The target is a bacterial TfoX N-terminal domain-containing protein.

Target sequence: MNEFTDYLHEVFELFGPITIRRMFDGYTVYHQGIPVGIVYDETLFLKADAETRKHFESLELPQFTYQKKEKTIGLPYFQAPDFVLEDRHKAALWMRRAYEAGLRSKPKNKR

Starting binder sequence: DEERFFRLFRRRILQYLAILAELDEDLFTEAWDYLLRAFAPAPDDREGYQKAVDAFRRYVFGLIREYRRRRRRRRRA

All structures and shifts in binding described here are computed predictions, not measurements.

Would you expect Ala21Arg + Tyr49Thr to help this binder engage the target? No, the prediction is that engagement suffers greatly. On the binder's first helix, Arg21 trades alanine's contact with target Tyr66 for Lys68, Lys71 and Ile73, hydrogen-bonding to the Lys68 backbone but bringing positive charge beside two lysines. On the third helix, Thr49 loses tyrosine's hydrogen bond to the backbone of target Arg22. Either could be costly, and the starting binder remains the working design.

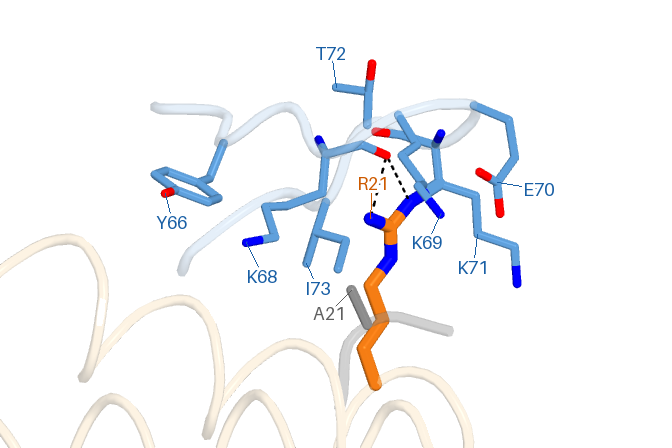
Ala21Arg beside target Tyr66, Lys68, Lys71 and Ile73, with the old side chain gray, the new one orange and the target's residues blue. In every panel, a dashed line is a polar contact in that particular model; the description keeps to bonds found in a majority of the models.

Does Phe6Trp + Phe28Leu + Leu35Phe sacrifice binding strength? Yes, a great deal of predicted strength is lost. Phe28, on the second helix, lies against target Tyr66, Ile73 and Leu75, whereas the smaller leucine reaches only Ile73, probably leaving this hydrophobic patch underfilled. Binder position 35 shifts from target Phe24 to Met23, and Trp6 loses a faint contact with target Arg22.

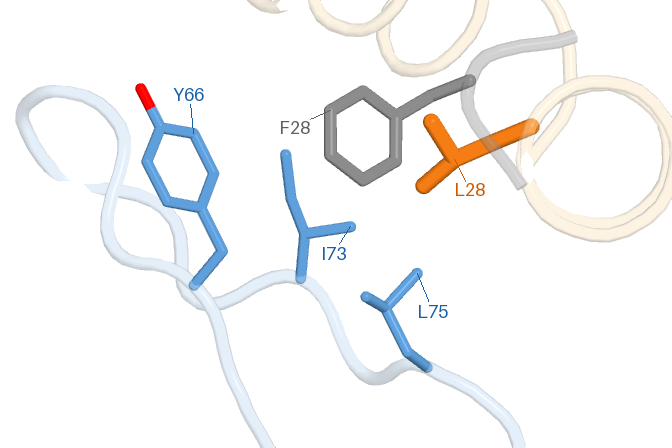
Phe28Leu with target Tyr66, Ile73 and Leu75.

If Leu17Ile + Glu22Gln + Leu36Lys were made, would binding to the target suffer? Yes, predicted binding suffers severely, and the mutant cannot be placed reliably. Binder Leu17 and Glu22 only graze the target, but Leu36 nestles among target Met23, Thr28, Pro35 and Tyr77. Putting a charge into that largely nonpolar site is the likeliest problem.

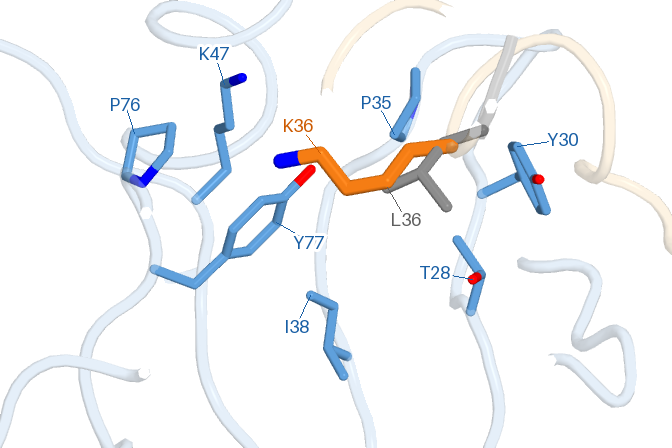
Leu36Lys, overlaid on the earlier design's pose, with target Thr28, Tyr30, Pro35 and Tyr77.

In the computational model, does Ala21Phe + Glu25Arg + Phe28Tyr tighten or loosen the complex with the target? It loosens it drastically, leaving no trustworthy arrangement. The original residues together cover target Tyr66, Ile73 and Leu75. Extra bulk, a reversed charge near target lysines or a hydroxyl on the hydrophobic patch could each interfere.

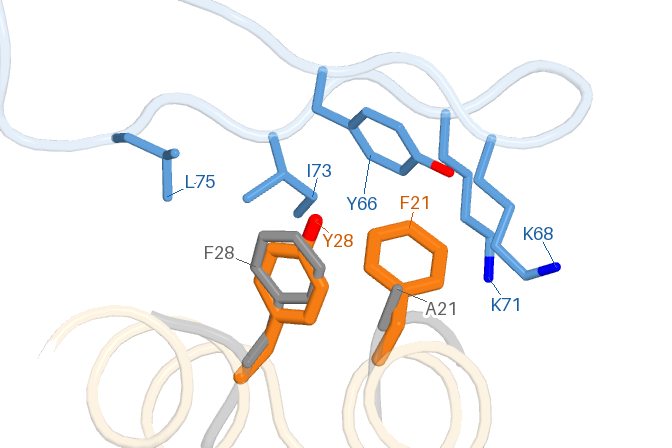
Phe28Tyr and Ala21Phe with target Tyr66, Lys68, Lys71, Ile73 and Leu75.

Would you expect Phe39Lys + Ala40Asp to help this binder engage the target? No, it should hinder engagement badly. Near the end of the second helix, Phe39 contacts target Met23 and forms a backbone hydrogen bond with Arg21, while Ala40 fits against target Tyr30 and Gly33. Lys39 merely brushes Arg21, and Asp40 leaves its site for that same arginine. Charged side chains seem poor substitutes for this nonpolar pair.

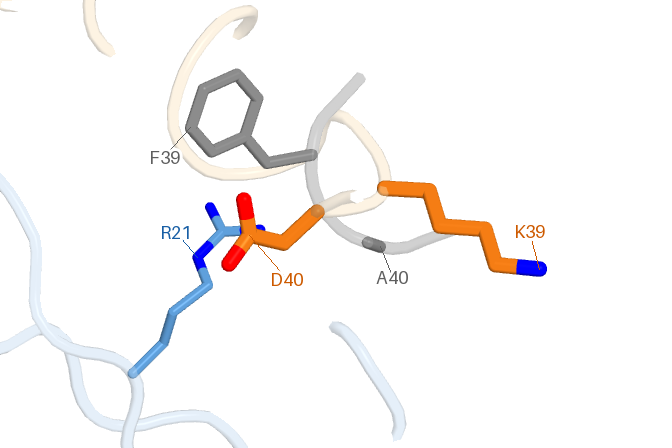
Ala40Asp and Phe39Lys near target Arg21, with the old binder overlaid on the new pose.

Does Glu22Asp + Asp33His + Asp44Glu sacrifice binding strength? Yes, the predicted loss is large, and no dependable complex emerges. Binder positions 22 and 44 are peripheral and keep their charge. Asp33, however, forms a salt bridge with target Lys47 that a mostly neutral histidine could not replace, making it the main suspect.

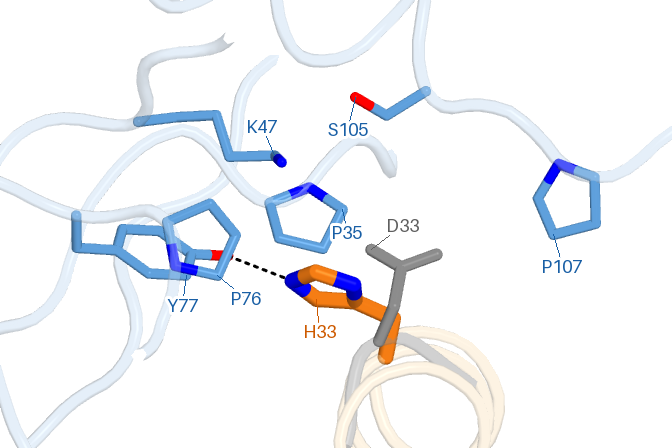
Asp33His with target Pro35, Lys47 and Tyr77.

If Arg10Lys + Glu25Trp + Ala40Met were made, would binding to the target suffer? Yes, heavily, according to the model, which finds no convincing placement. Lysine keeps the charge that pairs binder Arg10 with target Asp25. The other changes add considerable bulk, beside target Ile73 and against Tyr30 and Gly33 respectively, so crowding is a plausible cause.

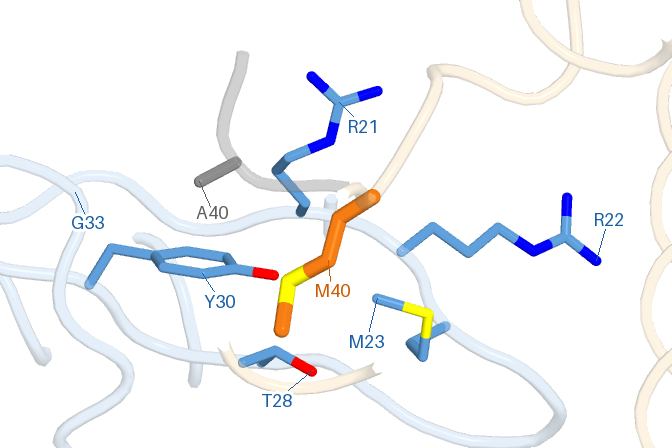
Ala40Met, overlaid on the earlier design's pose, with target Arg21, Met23, Tyr30 and Gly33.

In the computational model, does Ala18Asp + Asp33Glu tighten or loosen the complex with the target? It tightens the complex. Where Ala18 simply touches target Lys68, aspartate adds a salt bridge to it and a hydrogen bond to Tyr66. Glu33 preserves the bridge to target Lys47 and, being one carbon longer, also touches and hydrogen-bonds to Tyr77. Each acid thus links a lysine and a tyrosine, and both may contribute. This mutant becomes the working design.

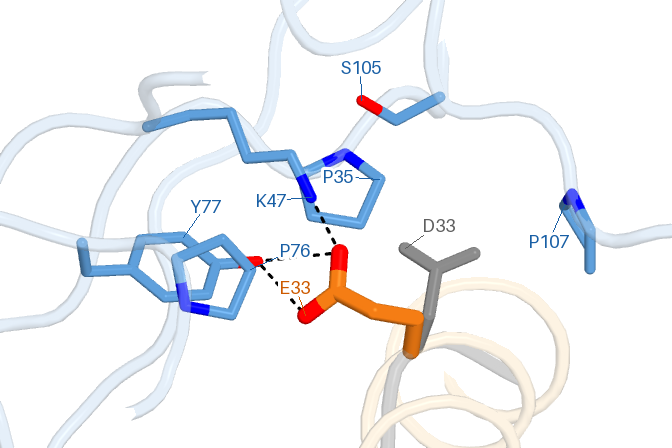
Asp33Glu with target Lys47, Pro76 and Tyr77.

Would you expect Glu3Ser + Glu25Ala + Phe28Gln to help this binder engage the target? No, it should be a major hindrance. Ser3 gives up the salt bridge with target Arg22, and Ala25 no longer reaches target Ile73. Gln28 hydrogen-bonds to target Tyr66, apparently little compensation for losing a ring that covers Tyr66, Ile73 and Leu75.

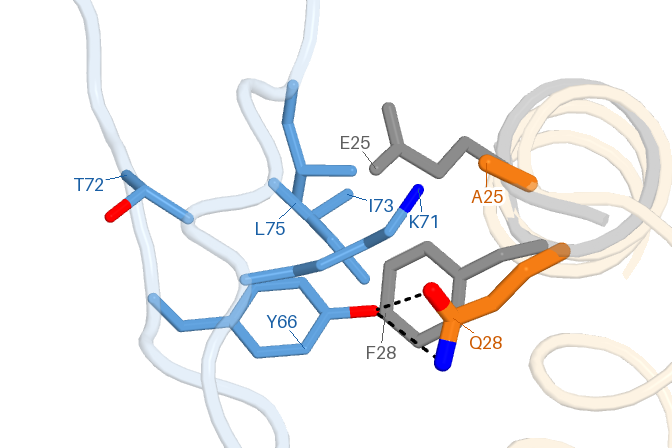
Phe28Gln and Glu25Ala with target Tyr66, Ile73 and Leu75.

Does Phe6Arg + Trp32Phe sacrifice binding strength? No, predicted strength is roughly preserved. Binder Phe6 rests on target Arg22, Met23 and Phe24, whereas Arg6 just sets like charges close together at Arg22. Phe32 retains tryptophan's contacts with target Ile38 and Leu75 but loses Phe24 and Phe64. The contacts do not explain why these losses cost so little. The working design stays as it is.

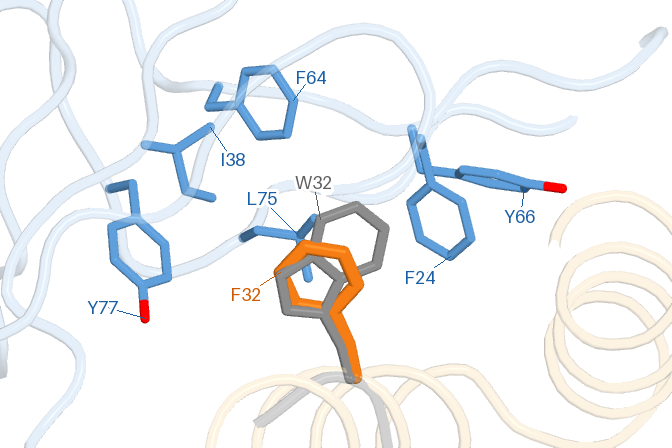
Trp32Phe with target Phe24, Ile38, Phe64 and Leu75.

If Arg10His + Glu25Leu + Pro43Tyr were made, would binding to the target suffer? Yes, it is predicted to weaken. His10 touches target Met23 and Phe24 and hydrogen-bonds to the Phe24 backbone, but lacks arginine's salt bridge with Asp25, which may explain the decline. Leu25 keeps the contact with target Ile73, while Tyr43, in the binder's loop, loses proline's light touch on target Arg21.

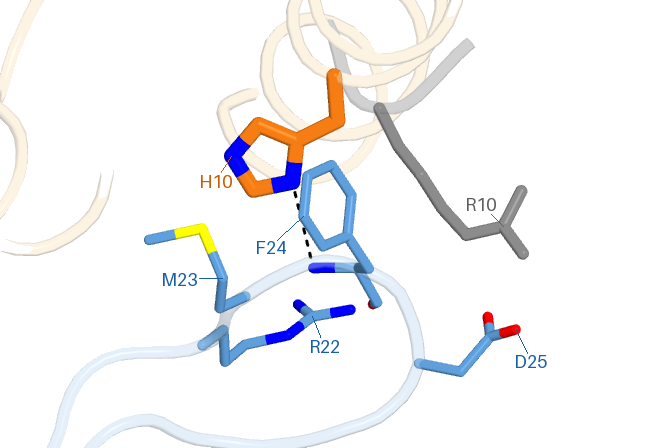
Arg10His with target Met23, Phe24 and Asp25.

In the computational model, does Ala21Glu + Leu36Ile + Pro43Gln tighten or loosen the complex with the target? It loosens it greatly. Glu21 gains salt bridges with target Lys68 and Lys71, and Gln43, like proline, only skims target Arg21. Ile36 exchanges target Met23 for Tyr30, and binder Phe6 comes away from the target. The branching of isoleucine may suit position 36 poorly, though the cause is uncertain. New salt bridges evidently guarantee nothing.

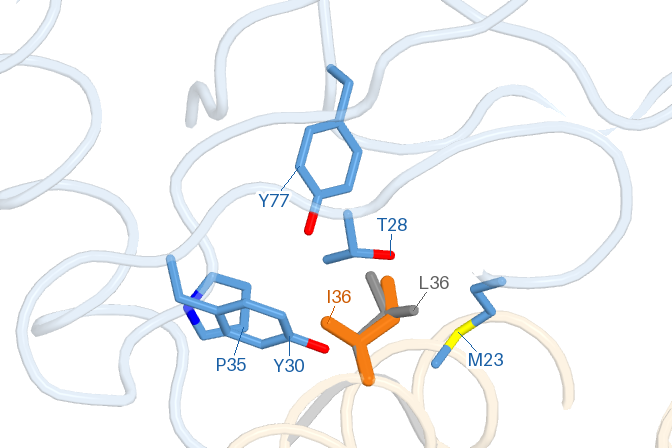
Leu36Ile with target Met23, Thr28, Tyr30 and Pro35.

Would you expect Arg37Trp + Phe39Val + Arg65Ala to help this binder engage the target? Yes, it should help. Trp37 gives up arginine's hydrogen bond to the backbone of target Gly102, keeps Pro35 and Pro107, and adds Ile34 and Lys106. A broad, uncharged ring probably suits these prolines and aliphatic chains. Val39 retains phenylalanine's contacts with target Arg21 and Met23, and position 65 has no lasting contact either way. No change is tested alone, and all three enter the working design.

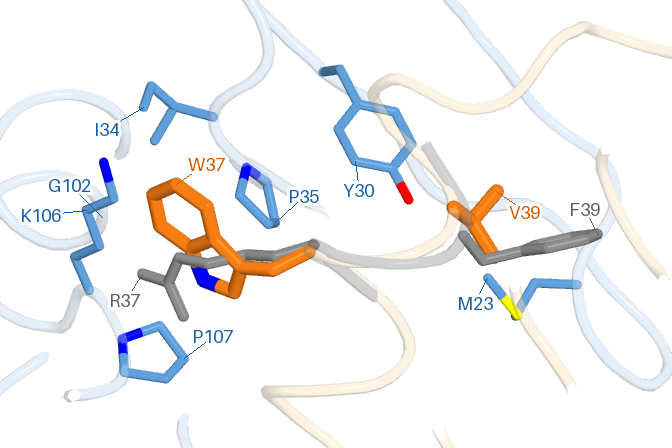
Arg37Trp and Phe39Val with target Met23, Ile34, Pro35, Lys106 and Pro107.

Does Arg10Lys + Ile13Ser + Trp32Tyr sacrifice binding strength? No, predicted strength improves. Lys10 maintains the salt bridge with target Asp25, and Ser13 still touches target Phe24, which binder Phe9 now reaches too. Tyr32 stays against target Phe24 and Leu75 but lets go of Ile38 and Phe64. These contacts offer no clear reason for the gain, although they suggest Lys10 was not the main trouble when it accompanied Glu25Trp + Ala40Met. This is the new working design.

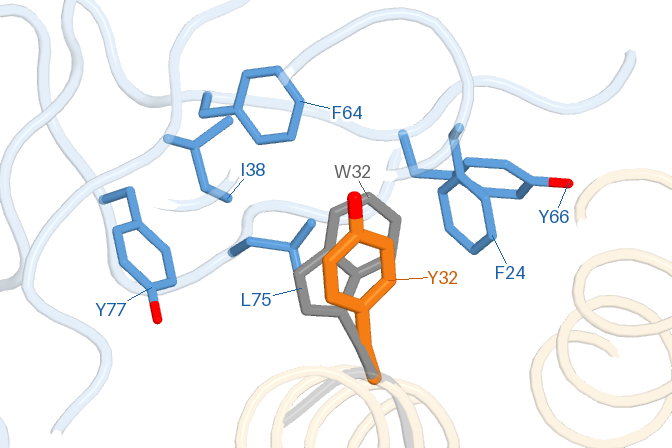
Trp32Tyr with target Phe24, Ile38, Phe64 and Leu75.

If Glu25Pro + Phe28Leu were made, would binding to the target suffer? Yes, the model expects weaker binding. Leu28 touches target Lys68 and Ile73 but again misses Tyr66 and Leu75, and binder Asp18 loses its hydrogen bond to Tyr66. Pro25 shifts from target Ile73 to Lys71 and may also disturb the second helix. A new salt bridge from binder Asp26 to Lys71 seems insufficient to compensate.

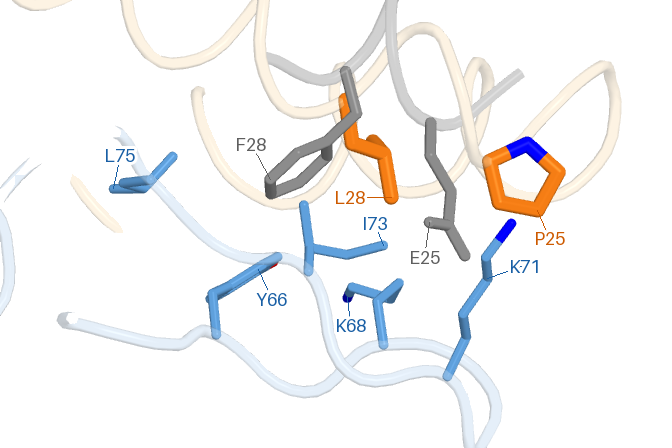
Phe28Leu and Glu25Pro with target Tyr66, Lys68, Lys71, Ile73 and Leu75.

In the computational model, does Phe28Tyr + Glu33Asp + Leu36Val tighten or loosen the complex with the target? It loosens it sharply. Tyr28 keeps phenylalanine's partners, but Asp33, while still paired with target Lys47, falls short of Tyr77. Val36 holds target Pro35 and Tyr30 yet loses Met23, Thr28 and Tyr77. Shortening both side chains probably leaves this central region poorly filled.

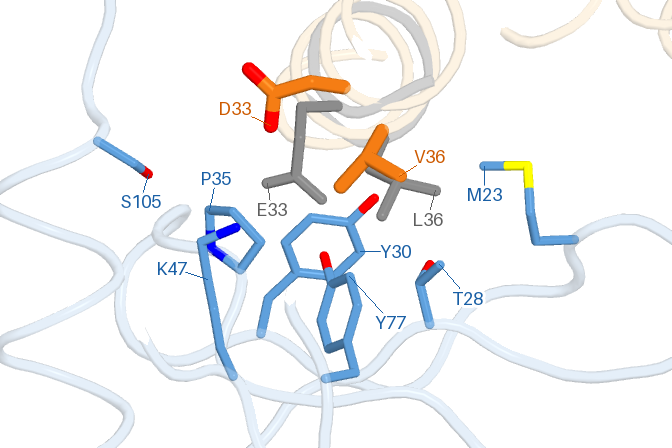
Leu36Val and Glu33Asp with target Met23, Thr28, Pro35, Lys47 and Tyr77.

Would you expect Leu14Arg + Gln15Arg + Glu25Pro to help this binder engage the target? No, it should hinder engagement. Binder Leu14 spans target Phe24 and Tyr66, whereas arginine keeps only Phe24, suggesting that a nonpolar residue fits better between these rings. Position 15 makes no stable contact before or after. Pro25 preserves the contact with target Ile73 here, but could still strain its helix.

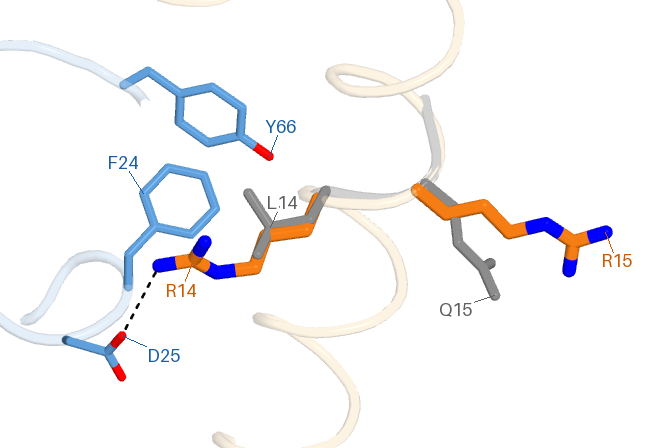
Leu14Arg and Gln15Arg with target Phe24, Asp25 and Tyr66.

Does Phe28Tyr + Glu33Leu + Ala40Leu sacrifice binding strength? Yes, predicted strength falls steeply. Leu33 touches target Pro76 but can form neither the salt bridge with Lys47 nor the hydrogen bond with Tyr77. Tyr28 loses target Leu75, and Leu40 leaves target Gly33, keeping Tyr30 and reaching Arg21 and Met23. The missing acid is a likely contributor, as it was with histidine at this position.

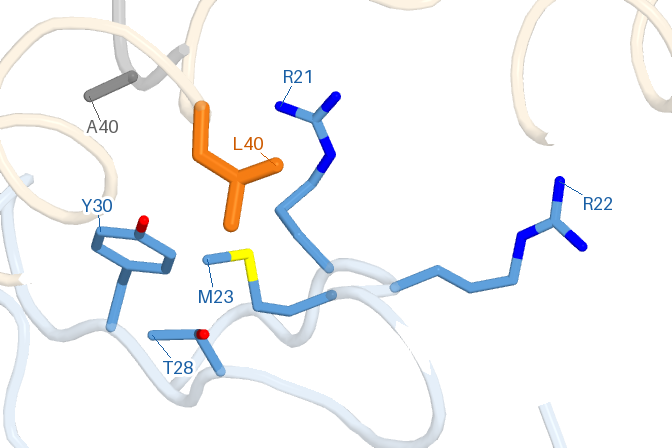
Ala40Leu with target Arg21, Met23 and Tyr30, the old binder overlaid on the new pose.

If Phe6Tyr + Leu36Ile + Ala40Leu were made, would binding to the target suffer? Yes, predicted binding declines. Tyr6 adds a hydrogen bond to the backbone of target Phe24, and this time Ile36 keeps all of leucine's partners. Leu40, however, abandons target Tyr30 and Gly33 for Met23 and a backbone hydrogen bond with Arg21, while binder Phe9 loses Met23 and Phe24. The bulkier residue 40 may be nudging the binder out of position.

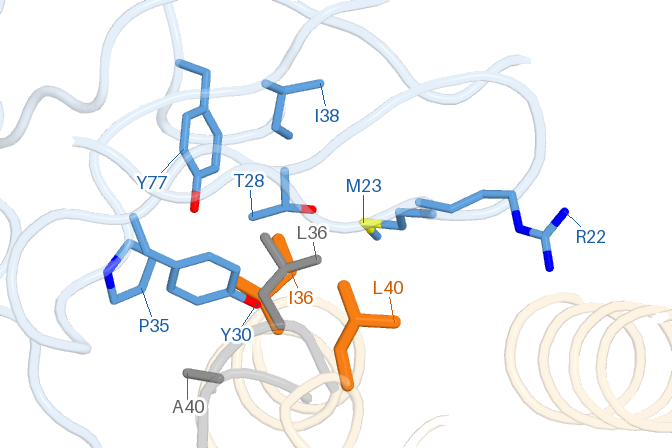
Leu36Ile and Ala40Leu with target Met23, Thr28, Tyr30, Pro35 and Tyr77.

The best design overall is therefore the working design carrying Arg10Lys + Ile13Ser + Ala18Asp + Trp32Tyr + Asp33Glu + Arg37Trp + Phe39Val + Arg65Ala. It is predicted to bind far better than the starting binder, with a confidently modelled interface.

Final binder sequence: DEERFFRLFKRRSLQYLDILAELDEDLFTEAYEYLLWAVAPAPDDREGYQKAVDAFRRYVFGLIAEYRRRRRRRRRA

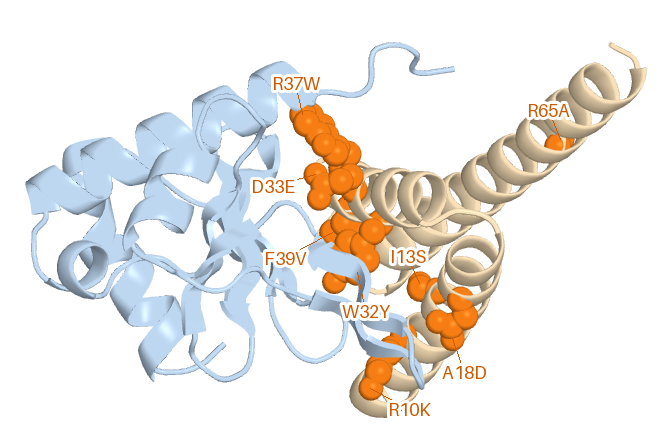
The whole final complex, with the target pale blue, the binder pale orange and the side chains that differ from the start as orange spheres.

Because changes always come in groups, preferences at single positions are inferences. The predictions favor a hydrophobic center built mainly on the binder's second helix: Phe28 against target Tyr66, Ile73 and Leu75, and Leu36 among target Met23, Thr28, Pro35 and Tyr77. They also favor an aromatic ring at 32, tryptophan at 37 over target Ile34, Pro35 and Pro107, a nonpolar residue at 39, and a small alanine at 40 against target Tyr30 and Gly33. From the first helix, Leu14 links target Phe24 and Tyr66.

Around this center, the predictions favor complementary charges: Asp18 for target Lys68 and Tyr66, Glu33 for target Lys47 and Tyr77, and lysine or arginine at 10 for target Asp25. The best design also keeps Glu3 and Tyr49 engaged with target Arg22. The predictions argue against replacing Phe28 or Leu36, even with close relatives, and against removing the acid at 33, enlarging Ala21 or Ala40, substituting Glu25, or placing charges at the nonpolar positions 14, 36, 39 and 40.